# An antibody Fv against a barstar family protein from Actinomadura

The surface this antibody covers on its target, a barstar family protein from Actinomadura, is mostly helical. It has a hydrophobic patch of tryptophan, leucine and isoleucine side chains, bordered by carboxylates and arginines.

The target sequence: MTTPPHWLTLTSDPVRAAVDGHACRTRAAFFREAARALAFPDYFGHNWDAFLDCLRDLDRPALTVARADELLADEDPRHLAILLGILAEWEVPTTLAAAPERMPVLRTRLAAALP

The starting Fv: VH: QVQLVQSGAEVKKPGSSVKVSCKASGGSIRVYLIGWVRQAPGQGLEWVGSVFAILGTVNYARKFQGRVTITADKSSNIAYMELTSLRFEDTAVYYCARFEESDDYSSPGDYSFYIDVWGQGTTVTVSS VL: QSALTQPPSASGSPGQSVTISCTGTYNDGSRFVSFSWYQQHAGKVPKLMIFEDSKRPSGVPDRFSGSKSGNTASLTVSGLQAEDEADYYCSSFDSINEVFVFGGGTKLTVL

Computed backbone of the complex, before any changes:
């Protein structure tokens, strides 16, 4: 991937992250952290369909992830692709931050996961 | 509760095409694998193919490669299966199905699926 | 070519237990990680009975049980009842070839 889509920003600069990729290596952990950070309702079902529904109901959601090279890294690569597909569909402004030495890892994962 | 409601029965001539629809309610098809399973009279269940709409990926059983097209319309929440160059042996009930990913494996390369929701079936009869 | 082999028929008397086997065969390095089982009464839509080798969906009686040993999955129906007379299909996903596979089905007769 040479140029990210317009809704996606990659940075090595310091960010105020909503979630930490290190705490979101699995789906279960990501759903818990995203629900806290985006204030999903208590009935959130901790699955992609529920995530899509809750995200759709937010007023202009945005997502910033620190250590994004670790985001869903313990899952089959399809799950990062599902997350990015959801974010792309509604063009949710998304910032993925990684240390300069980890940026190549992040870019490789994004190239495989973005359409 | 998620439900899959399919289009009505079809009678077709050999060499023609059929397109079966599958409308989901109670959940989005975007993030699920939606597939098609057929059953000829007196025969077993046979997987035809599947689509994963948010990923844009499609897989077909080798037997149907070149004659089947499976699509999903995310905005209407409808999946489709089109089968062309129909033969008498394509006479069957065609089910759409929602596949759920199994949670019970320890490795990223070890994933599986099972069918948790079935459509009511669409009978396609190929007759002269 | 990936295949799941089931016996074509099985039978038992009311109150007995019947076990239906499902054996995976590998030809091209296919891998079946977990198995599911479906019940189909004549003229009806199939119904999920067992998923992830041994789990039951809500509403499926506990007299239906599943297990796996090596490449062989088993469905056991205990306390056999007349309503259990149906066709039973095993299934699994081949993650290497990305195809879904059904066994040939077993017709269970209650004597």
């Amino acid at each position: 991937m040479t140029t990210p889509p317009h809704w996606l920003t990659l940075t090595s600069d310091p960010v105020r992250a909503a979630v930490d990729g290190h705490a979101c290596r699995t789906r279960a952990a990501f759903f818990r952290e995203a629900a806290r950070a985006l204030a999903f309702p208590d009935y959130f079902g901790h699955n992609w369909d529920a995530f899509l529904d809750c995200l759709r109901d937010l007023d202009r959601p945005a997502l910033t992830v620190a250590r994004a090279d670790e985001l869903l890294a313990d899952e089959d690569p399809r799950h990062l692709a599902i997350l990015l597909g959801i974010l792309a569909e509604w063009e949710v402004p998304t910032t993925l931050a990684a240390a300069p030495e980890r940026m190549p890892v992040l870019r490789t994962r994004l190239a495989a996961a973005l359409p | 509760q998620v439900q899959l409601v399919q289009s009505g029965a079809e009678v077709k001539k050999p060499g023609s095409s059929v397109k079966v629809s599958c409308k989901a309610s109670g959940g989005s098809i975007r993030v699920y694998l939606i597939g098609w399973v057929r059953q000829a009279p007196g025969q077993g269940l046979e997987w035809v193919g599947s689509v994963f709409a948010i990923l844009g990926t499609v897989n077909y059983a080798r037997k149907f490669q070149g004659r089947v097209t499976i699509t999903a319309d995310k905005s209407s929440n409808i999946a489709y299966m089109e089968l062309t160059s129909l033969r008498f042996e394509d006479t069957a009930v065609y089910y759409c199905a929602r596949f759920e990913e199994s949670d019970d494996y320890s490795s990223p390369g070890d994933y599986s699926f099972y069918i948790d929701v079935w459509g009511q079936g669409t009978t396609v009869t190929v007759s002269s | 070519q990936s295949a799941l082999t089931q016996p074509p028929s099985a039978s038992g008397s009311p109150g007995q237990s019947v076990t239906i086997s499902c054996t995976g065969t590998y030809n091209d390095g296919s891998r079946f990680v977990s198995f599911s089982w479906y019940q189909q009464h004549a003229g009806k839509v199939p119904k999920l009975m067992i998923f992830e080798d041994s789990k039951r969906p809500s509403g499926v009686p506990d007299r239906f049980s599943g297990s796996k040993s090596g490449n062989t999955a088993s469905l056991t129906v205990s306390g056999l009842q007349a309503e259990d007379e149906a066709d039973y299909y095993c299934s699994s996903f081949d993650s290497i070839n990305e195809v879904f596979v059904f066994g040939g089905g077993t017709k269970l007769t209650v004597l």

Numbering is sequential along each chain and follows no antibody scheme. Antibody residues are labelled heavy or light, and unlabelled residues are the target's. All structures and binding effects here are model predictions, and experiments might tell a different story.

At the start, CDR-H1 lies across Trp48, Asp49 and Leu52 and reaches Glu89. CDR-H2 covers the helix from Ala81 to Ile86, while CDR-H3 meets a polar edge formed by Arg27, Asp76, Arg78 and His79. Each mutant is built on the current lead, initially this design, and compared with it.

## CDR-H1 around Asp49, and the fringe of CDR-H3

The first mutant is heavy Tyr32→Asp + heavy Phe113→Ile. The tyrosine rests against Asp49, and the phenylalanine only grazes Arg78. The pair is inferior by the score. Neither new residue holds a steady contact, and the losses spread to the heavy Ser28 hydrogen bond with Asp49 and the heavy Glu101 salt bridge with Arg78. Repulsion between the new carboxylate and Asp49 is plausible, though either mutation could be responsible.

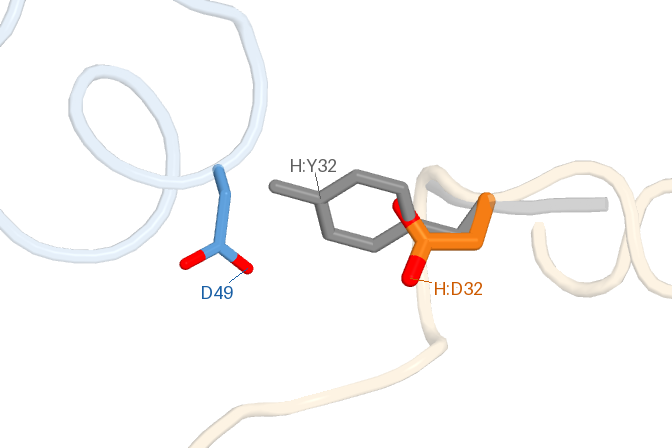
Heavy Tyr32→Asp beside Asp49, with the old side chain gray, the new one orange and the target blue. Only one of the repeated predictions is pictured each time, with dashes for its possible hydrogen bonds; the text counts only contacts that most of the models share.

In heavy Ser28→Trp + heavy Phe113→Leu, the same phenylalanine changes along with a serine that has a backbone hydrogen bond to Asp49. The result is a predicted loss. The tryptophan keeps that bond, lies against Leu52, Asp53 and Arg56, and hydrogen-bonds to Asp53, while the leucine finds no stable partner. The richer contacts do not explain the outcome, though removing the ring near Arg78 may contribute.

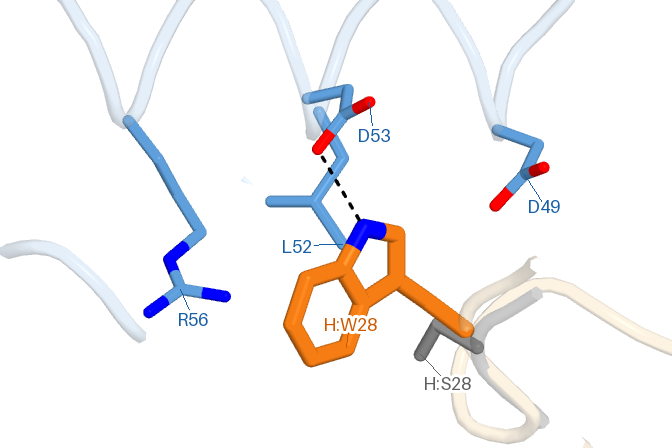
Heavy Ser28→Trp with Asp49, Leu52, Asp53 and Arg56.

Heavy Ser28→Tyr + heavy Asp103→Gly replaces that serine at Asp49 and an aspartate that brushes Arg27. This is computed to be strongly unfavorable. The tyrosine adds hydrogen bonds to Asp53 and Arg56, but the glycine has no lasting contact and heavy Tyr111 leaves Asp76. Glycine may loosen CDR-H3, and it removes a negative charge near an arginine.

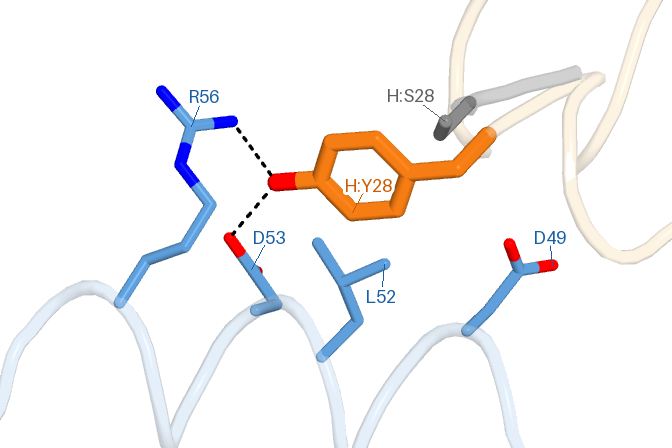
Heavy Ser28→Tyr with Asp49, Leu52, Asp53 and Arg56.

Next comes heavy Ser28→His + heavy Arg30→Ser. The serine has only its backbone bond to Asp49, whereas the arginine lies along Leu52, Glu89 and Trp90 and forms a salt bridge with Glu89. The mutant is superior by the score and becomes the current lead. The histidine retains the backbone bond, sits against Asp49 and Leu52, and hydrogen-bonds to Asp53, while heavy Ser30 scarcely reaches Leu52. The histidine looks the likelier source of the gain, although this pair alone cannot establish that.

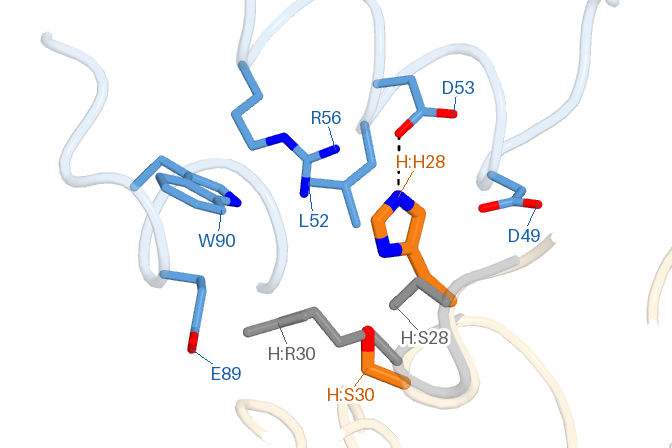
Heavy Ser28→His + heavy Arg30→Ser with Asp49, Leu52, Asp53, Glu89 and Trp90.

## The hydrophobic patch and its borders

Heavy Ile54→Trp + heavy Tyr111→Asp alters an isoleucine seated on Ile82, Gly85 and Ile86 and a tyrosine leaning on Arg78. It gives a predicted loss. The tryptophan reaches toward Ala81, Leu84, Ala88 and the target's C-terminus, the antibody shifts, and heavy His28 loses its hydrogen bonds. The new aspartate ends up near Asp76, so both excess bulk and charge repulsion are reasonable suspects.

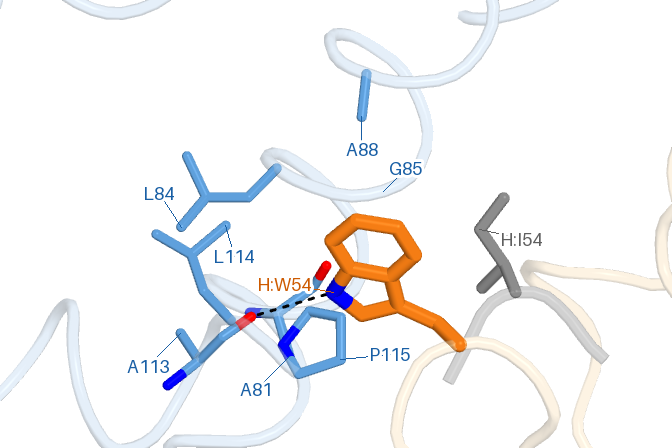
Heavy Ile54→Trp with Ala81, Leu84, Gly85, Ala88 and Ala113 to Pro115.

Heavy His28→Ser takes away the imidazole that touches Asp49, Leu52 and Asp53. The reversion is computed to be unfavorable. Only the backbone bond to Asp49 survives at this position. Since nothing else is mutated, this isolates a benefit from the histidine, probably through its packing and its bond to Asp53.

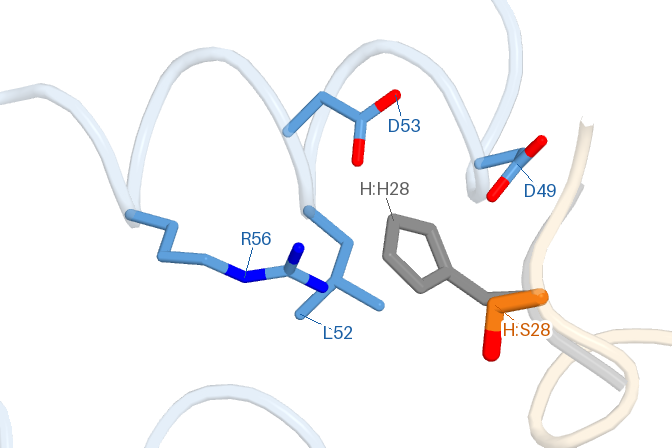
Heavy His28→Ser with Asp49, Leu52, Asp53 and Arg56.

Heavy Ile54→Thr + heavy Leu55→Val shortens the side chains that together cover Ala81, Ile82, Gly85 and Ile86. The predicted loss is large. The antibody cannot be placed reliably, so there are no new contacts to interpret. Smaller residues, one of them polar, presumably cover this hydrophobic helix face poorly.

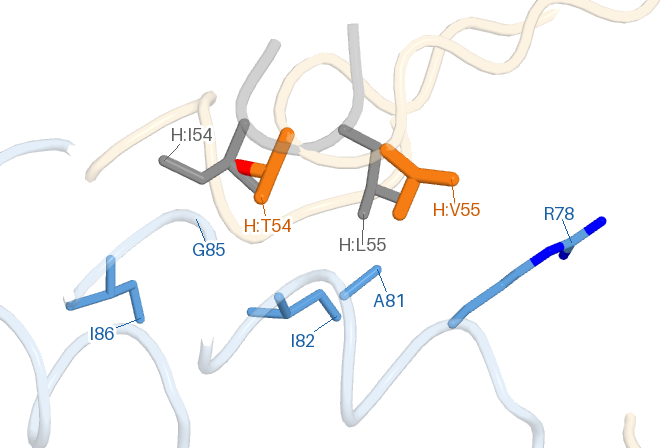
Heavy Ile54→Thr + heavy Leu55→Val with Ala81, Ile82, Gly85 and Ile86.

With heavy Phe52→Ile + heavy Ile54→Leu, both positions stay hydrophobic. The original residues share Ile82, and the isoleucine also meets Gly85 and Ile86. This mutant is far inferior by the score. Heavy Ile52 gives up Ile82 and just skims Arg78, while heavy Leu54 no longer reaches Ile86. The helix seems to select for shape as well as hydrophobicity.

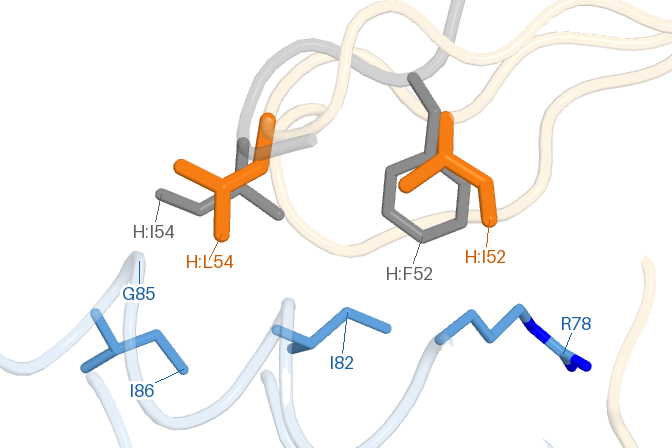
Heavy Phe52→Ile + heavy Ile54→Leu with Arg78, Ile82, Gly85 and Ile86.

Heavy Val31→Tyr puts an aromatic ring where valine nestles among Trp48, Asp49 and Ile86. It is computed to be highly unfavorable, and no dependable arrangement of the complex emerges. The simplest inference is that the site has no room for tyrosine.

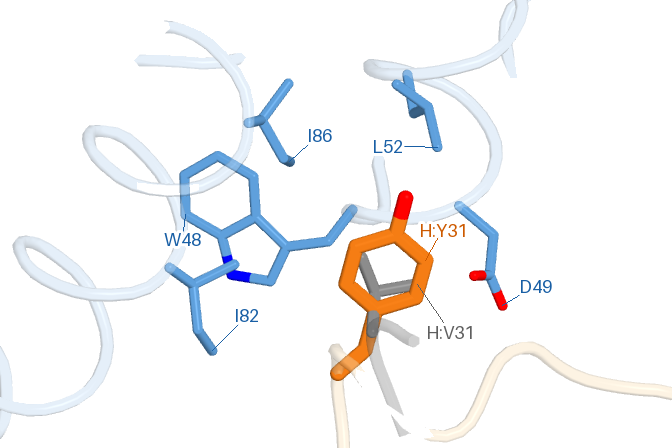
Heavy Val31→Tyr with Trp48, Asp49, Leu52, Ile82 and Ile86.

Heavy Val31→Ile + heavy Glu101→His adds one carbon at that site and replaces a glutamate that forms salt bridges with Arg27 and Arg78 and a hydrogen bond with His79. A large predicted loss follows. The isoleucine keeps the valine's partners, but the histidine merely rests on His79. Light Glu98 now pairs with Arg78, while heavy Lys74 loses its salt bridge to Glu89. The missing carboxylate is the likelier cause, though crowding by the isoleucine cannot be excluded.

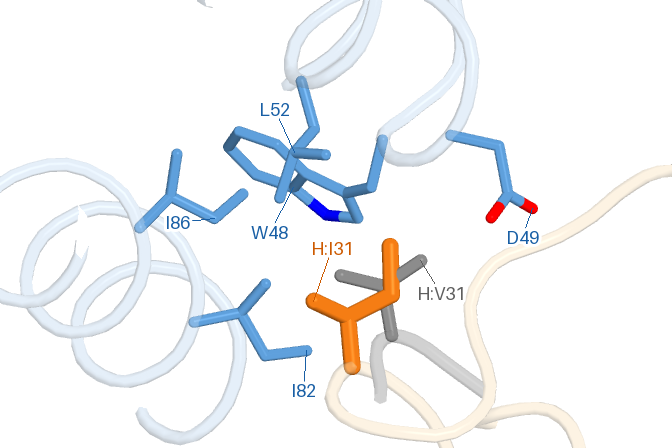
Heavy Val31→Ile with Trp48, Asp49, Leu52, Ile82 and Ile86.

Heavy Val31→Pro + heavy Tyr32→Trp changes the same valine and its neighbor, which in the current lead both touches and hydrogen-bonds to Asp49. By the score it is markedly inferior, and its placement is too uncertain to read. Proline could distort the loop backbone, or tryptophan could crowd Asp49.

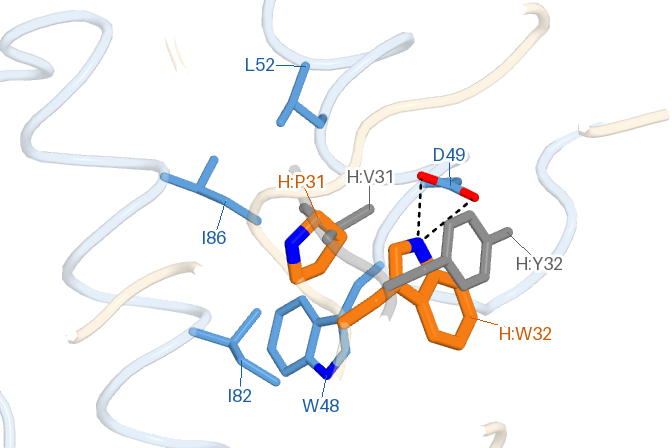
Heavy Val31→Pro + heavy Tyr32→Trp with Trp48, Asp49, Leu52, Ile82 and Ile86.

## The charged rim, from Asp53 to Arg78

Heavy His28→Tyr exchanges the ring that contacts Asp49, Leu52 and Asp53. The score is essentially unchanged, and histidine stays. Tyrosine keeps the backbone bond and hydrogen-bonds to both Asp53 and Arg56, so it appears to do an equivalent job. That points to heavy Asp103→Gly as the problem in the earlier pair, although heavy position 30 was then arginine.

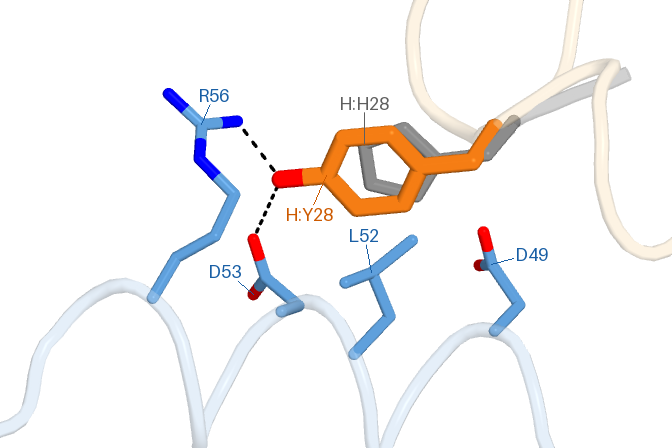
Heavy His28→Tyr with Asp49, Leu52, Asp53 and Arg56.

In heavy Phe52→Tyr + heavy Tyr111→Gln, the outgoing rings lie on Ile82 and Arg78 respectively. The combination is computed to be very unfavorable. Both contacts persist, and the glutamine even hydrogen-bonds to Arg78, so the contacts offer no explanation. Burying a hydroxyl beside Ile82 or losing an aromatic face against the arginine might be costly.

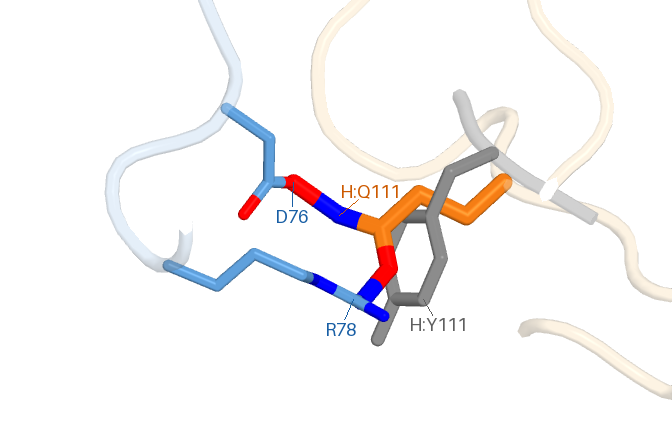
Heavy Tyr111→Gln with Asp76 and Arg78.

Heavy His28→Lys + heavy Glu101→Ser replaces the histidine bonded to Asp53 and the glutamate between Arg27 and Arg78. It brings a large predicted loss. The lysine keeps only the backbone bond to Asp49. The serine makes a backbone hydrogen bond with Arg27 and also bonds to His79, but the salt bridges vanish and the antibody moves. Neutral hydrogen bonds may be a poor substitute for that charge, although losing the histidine probably adds to the cost.

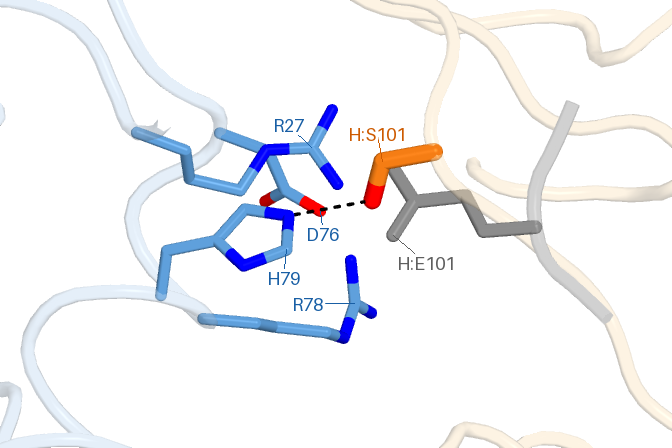
Heavy Glu101→Ser with Arg27, Asp76, Arg78 and His79.

Heavy Ser30→Arg + light Glu98→Gly involves a serine in marginal contact with Leu52 and a CDR-L3 glutamate with no consistent target partner. This is a predicted gain, and both mutations enter the current lead. The restored arginine lies against Leu52 and pairs with Glu89. In CDR-H3, heavy Tyr105 gains a hydrogen bond to Arg27 and heavy Tyr111 returns to Asp76. The salt bridge is an attractive explanation, but the glycine may also help CDR-H3 settle.

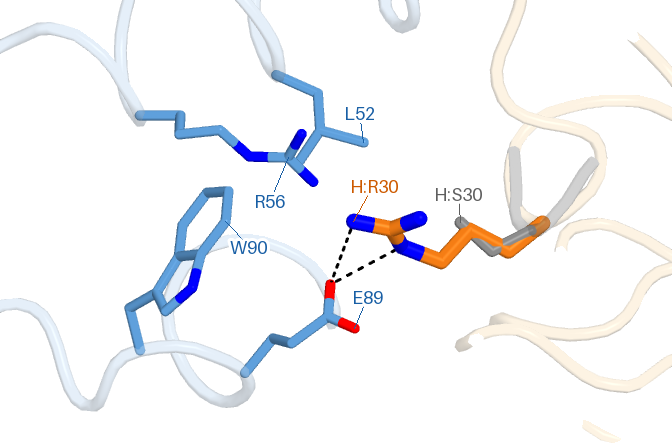
Heavy Ser30→Arg with Leu52, Arg56, Glu89 and Trp90.

Heavy Tyr32→Asn puts a small amide in place of the phenol that lies against Asp49 and hydrogen-bonds to it. The mutation is computed to be about neutral, so tyrosine is retained. Asparagine preserves the bond to Asp49, heavy Arg30 picks up Trp90, and heavy Tyr105 loses its bond to Arg27. A hydrogen-bond donor may matter more here than a ring, which also fits the earlier result with aspartate.

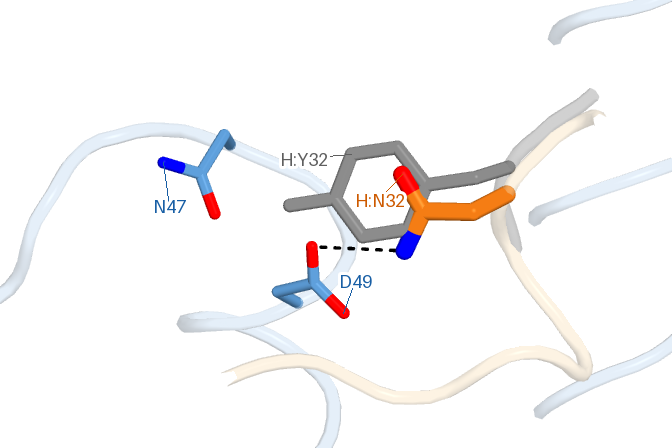
Heavy Tyr32→Asn with Asn47 and Asp49.

Heavy Phe113→Tyr adds a hydroxyl to the ring that only just reaches Arg78. The mutant is superior by the score and becomes the current lead. The tyrosine hydrogen-bonds to Arg78, probably by turning a glancing approach into a polar contact while preserving the ring's packing. Neither isoleucine nor leucine could offer that.

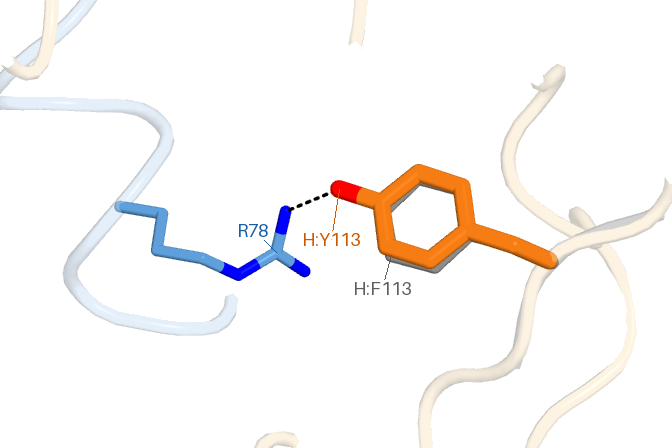
Heavy Phe113→Tyr beside Arg78.

## The whole interface

This last lead is the best design of the run and is far superior to the start by the score. It carries heavy Ser28→His + heavy Phe113→Tyr + light Glu98→Gly, with heavy Arg30 back as it began, and its interface is predicted with confidence.

Its sequence: VH: QVQLVQSGAEVKKPGSSVKVSCKASGGHIRVYLIGWVRQAPGQGLEWVGSVFAILGTVNYARKFQGRVTITADKSSNIAYMELTSLRFEDTAVYYCARFEESDDYSSPGDYSYYIDVWGQGTTVTVSS VL: QSALTQPPSASGSPGQSVTISCTGTYNDGSRFVSFSWYQQHAGKVPKLMIFEDSKRPSGVPDRFSGSKSGNTASLTVSGLQAEDEADYYCSSFDSINGVFVFGGGTKLTVL

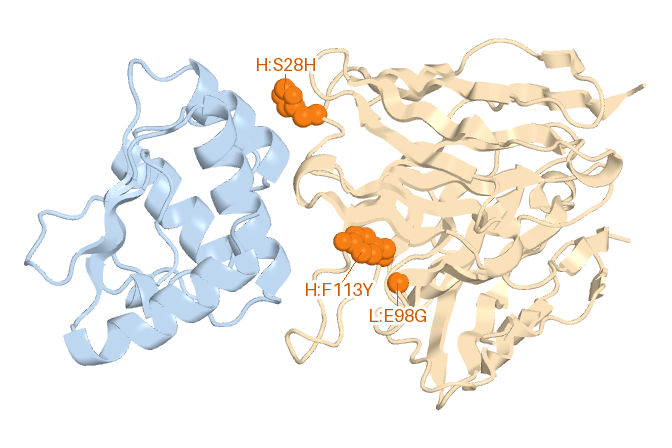
The final complex, with the target pale blue, the antibody pale orange and side chains that differ from the start as orange spheres.

The predictions favor a closely fitted hydrophobic center, with heavy Val31 against Trp48 and Ile86, and heavy Phe52, heavy Ile54 and heavy Leu55 around Ile82. Every mutant that alters this group is a predicted loss, even with conservative substitutions, although only heavy Val31→Tyr is tested alone.

On the acidic side, they favor a hydrogen-bonding ring, histidine or tyrosine, at heavy 28 for Asp53, and a donor, tyrosine or asparagine, at heavy 32 for Asp49. Arginine at heavy 30 complements Glu89, though its own contribution is never isolated. On the basic side, they favor a carboxylate at heavy 101 between Arg27 and Arg78, tyrosine at heavy 113, and probably the original heavy Asp103 and heavy Tyr111.

The changes to avoid, on these predictions, are enlarging, trimming or reshaping the central side chains, placing carboxylates beside Asp49 or Asp76, and removing the charge that bridges the target's arginines. The room for predicted improvement lies at the rim, where a side chain can add a polar contact while leaving the center undisturbed.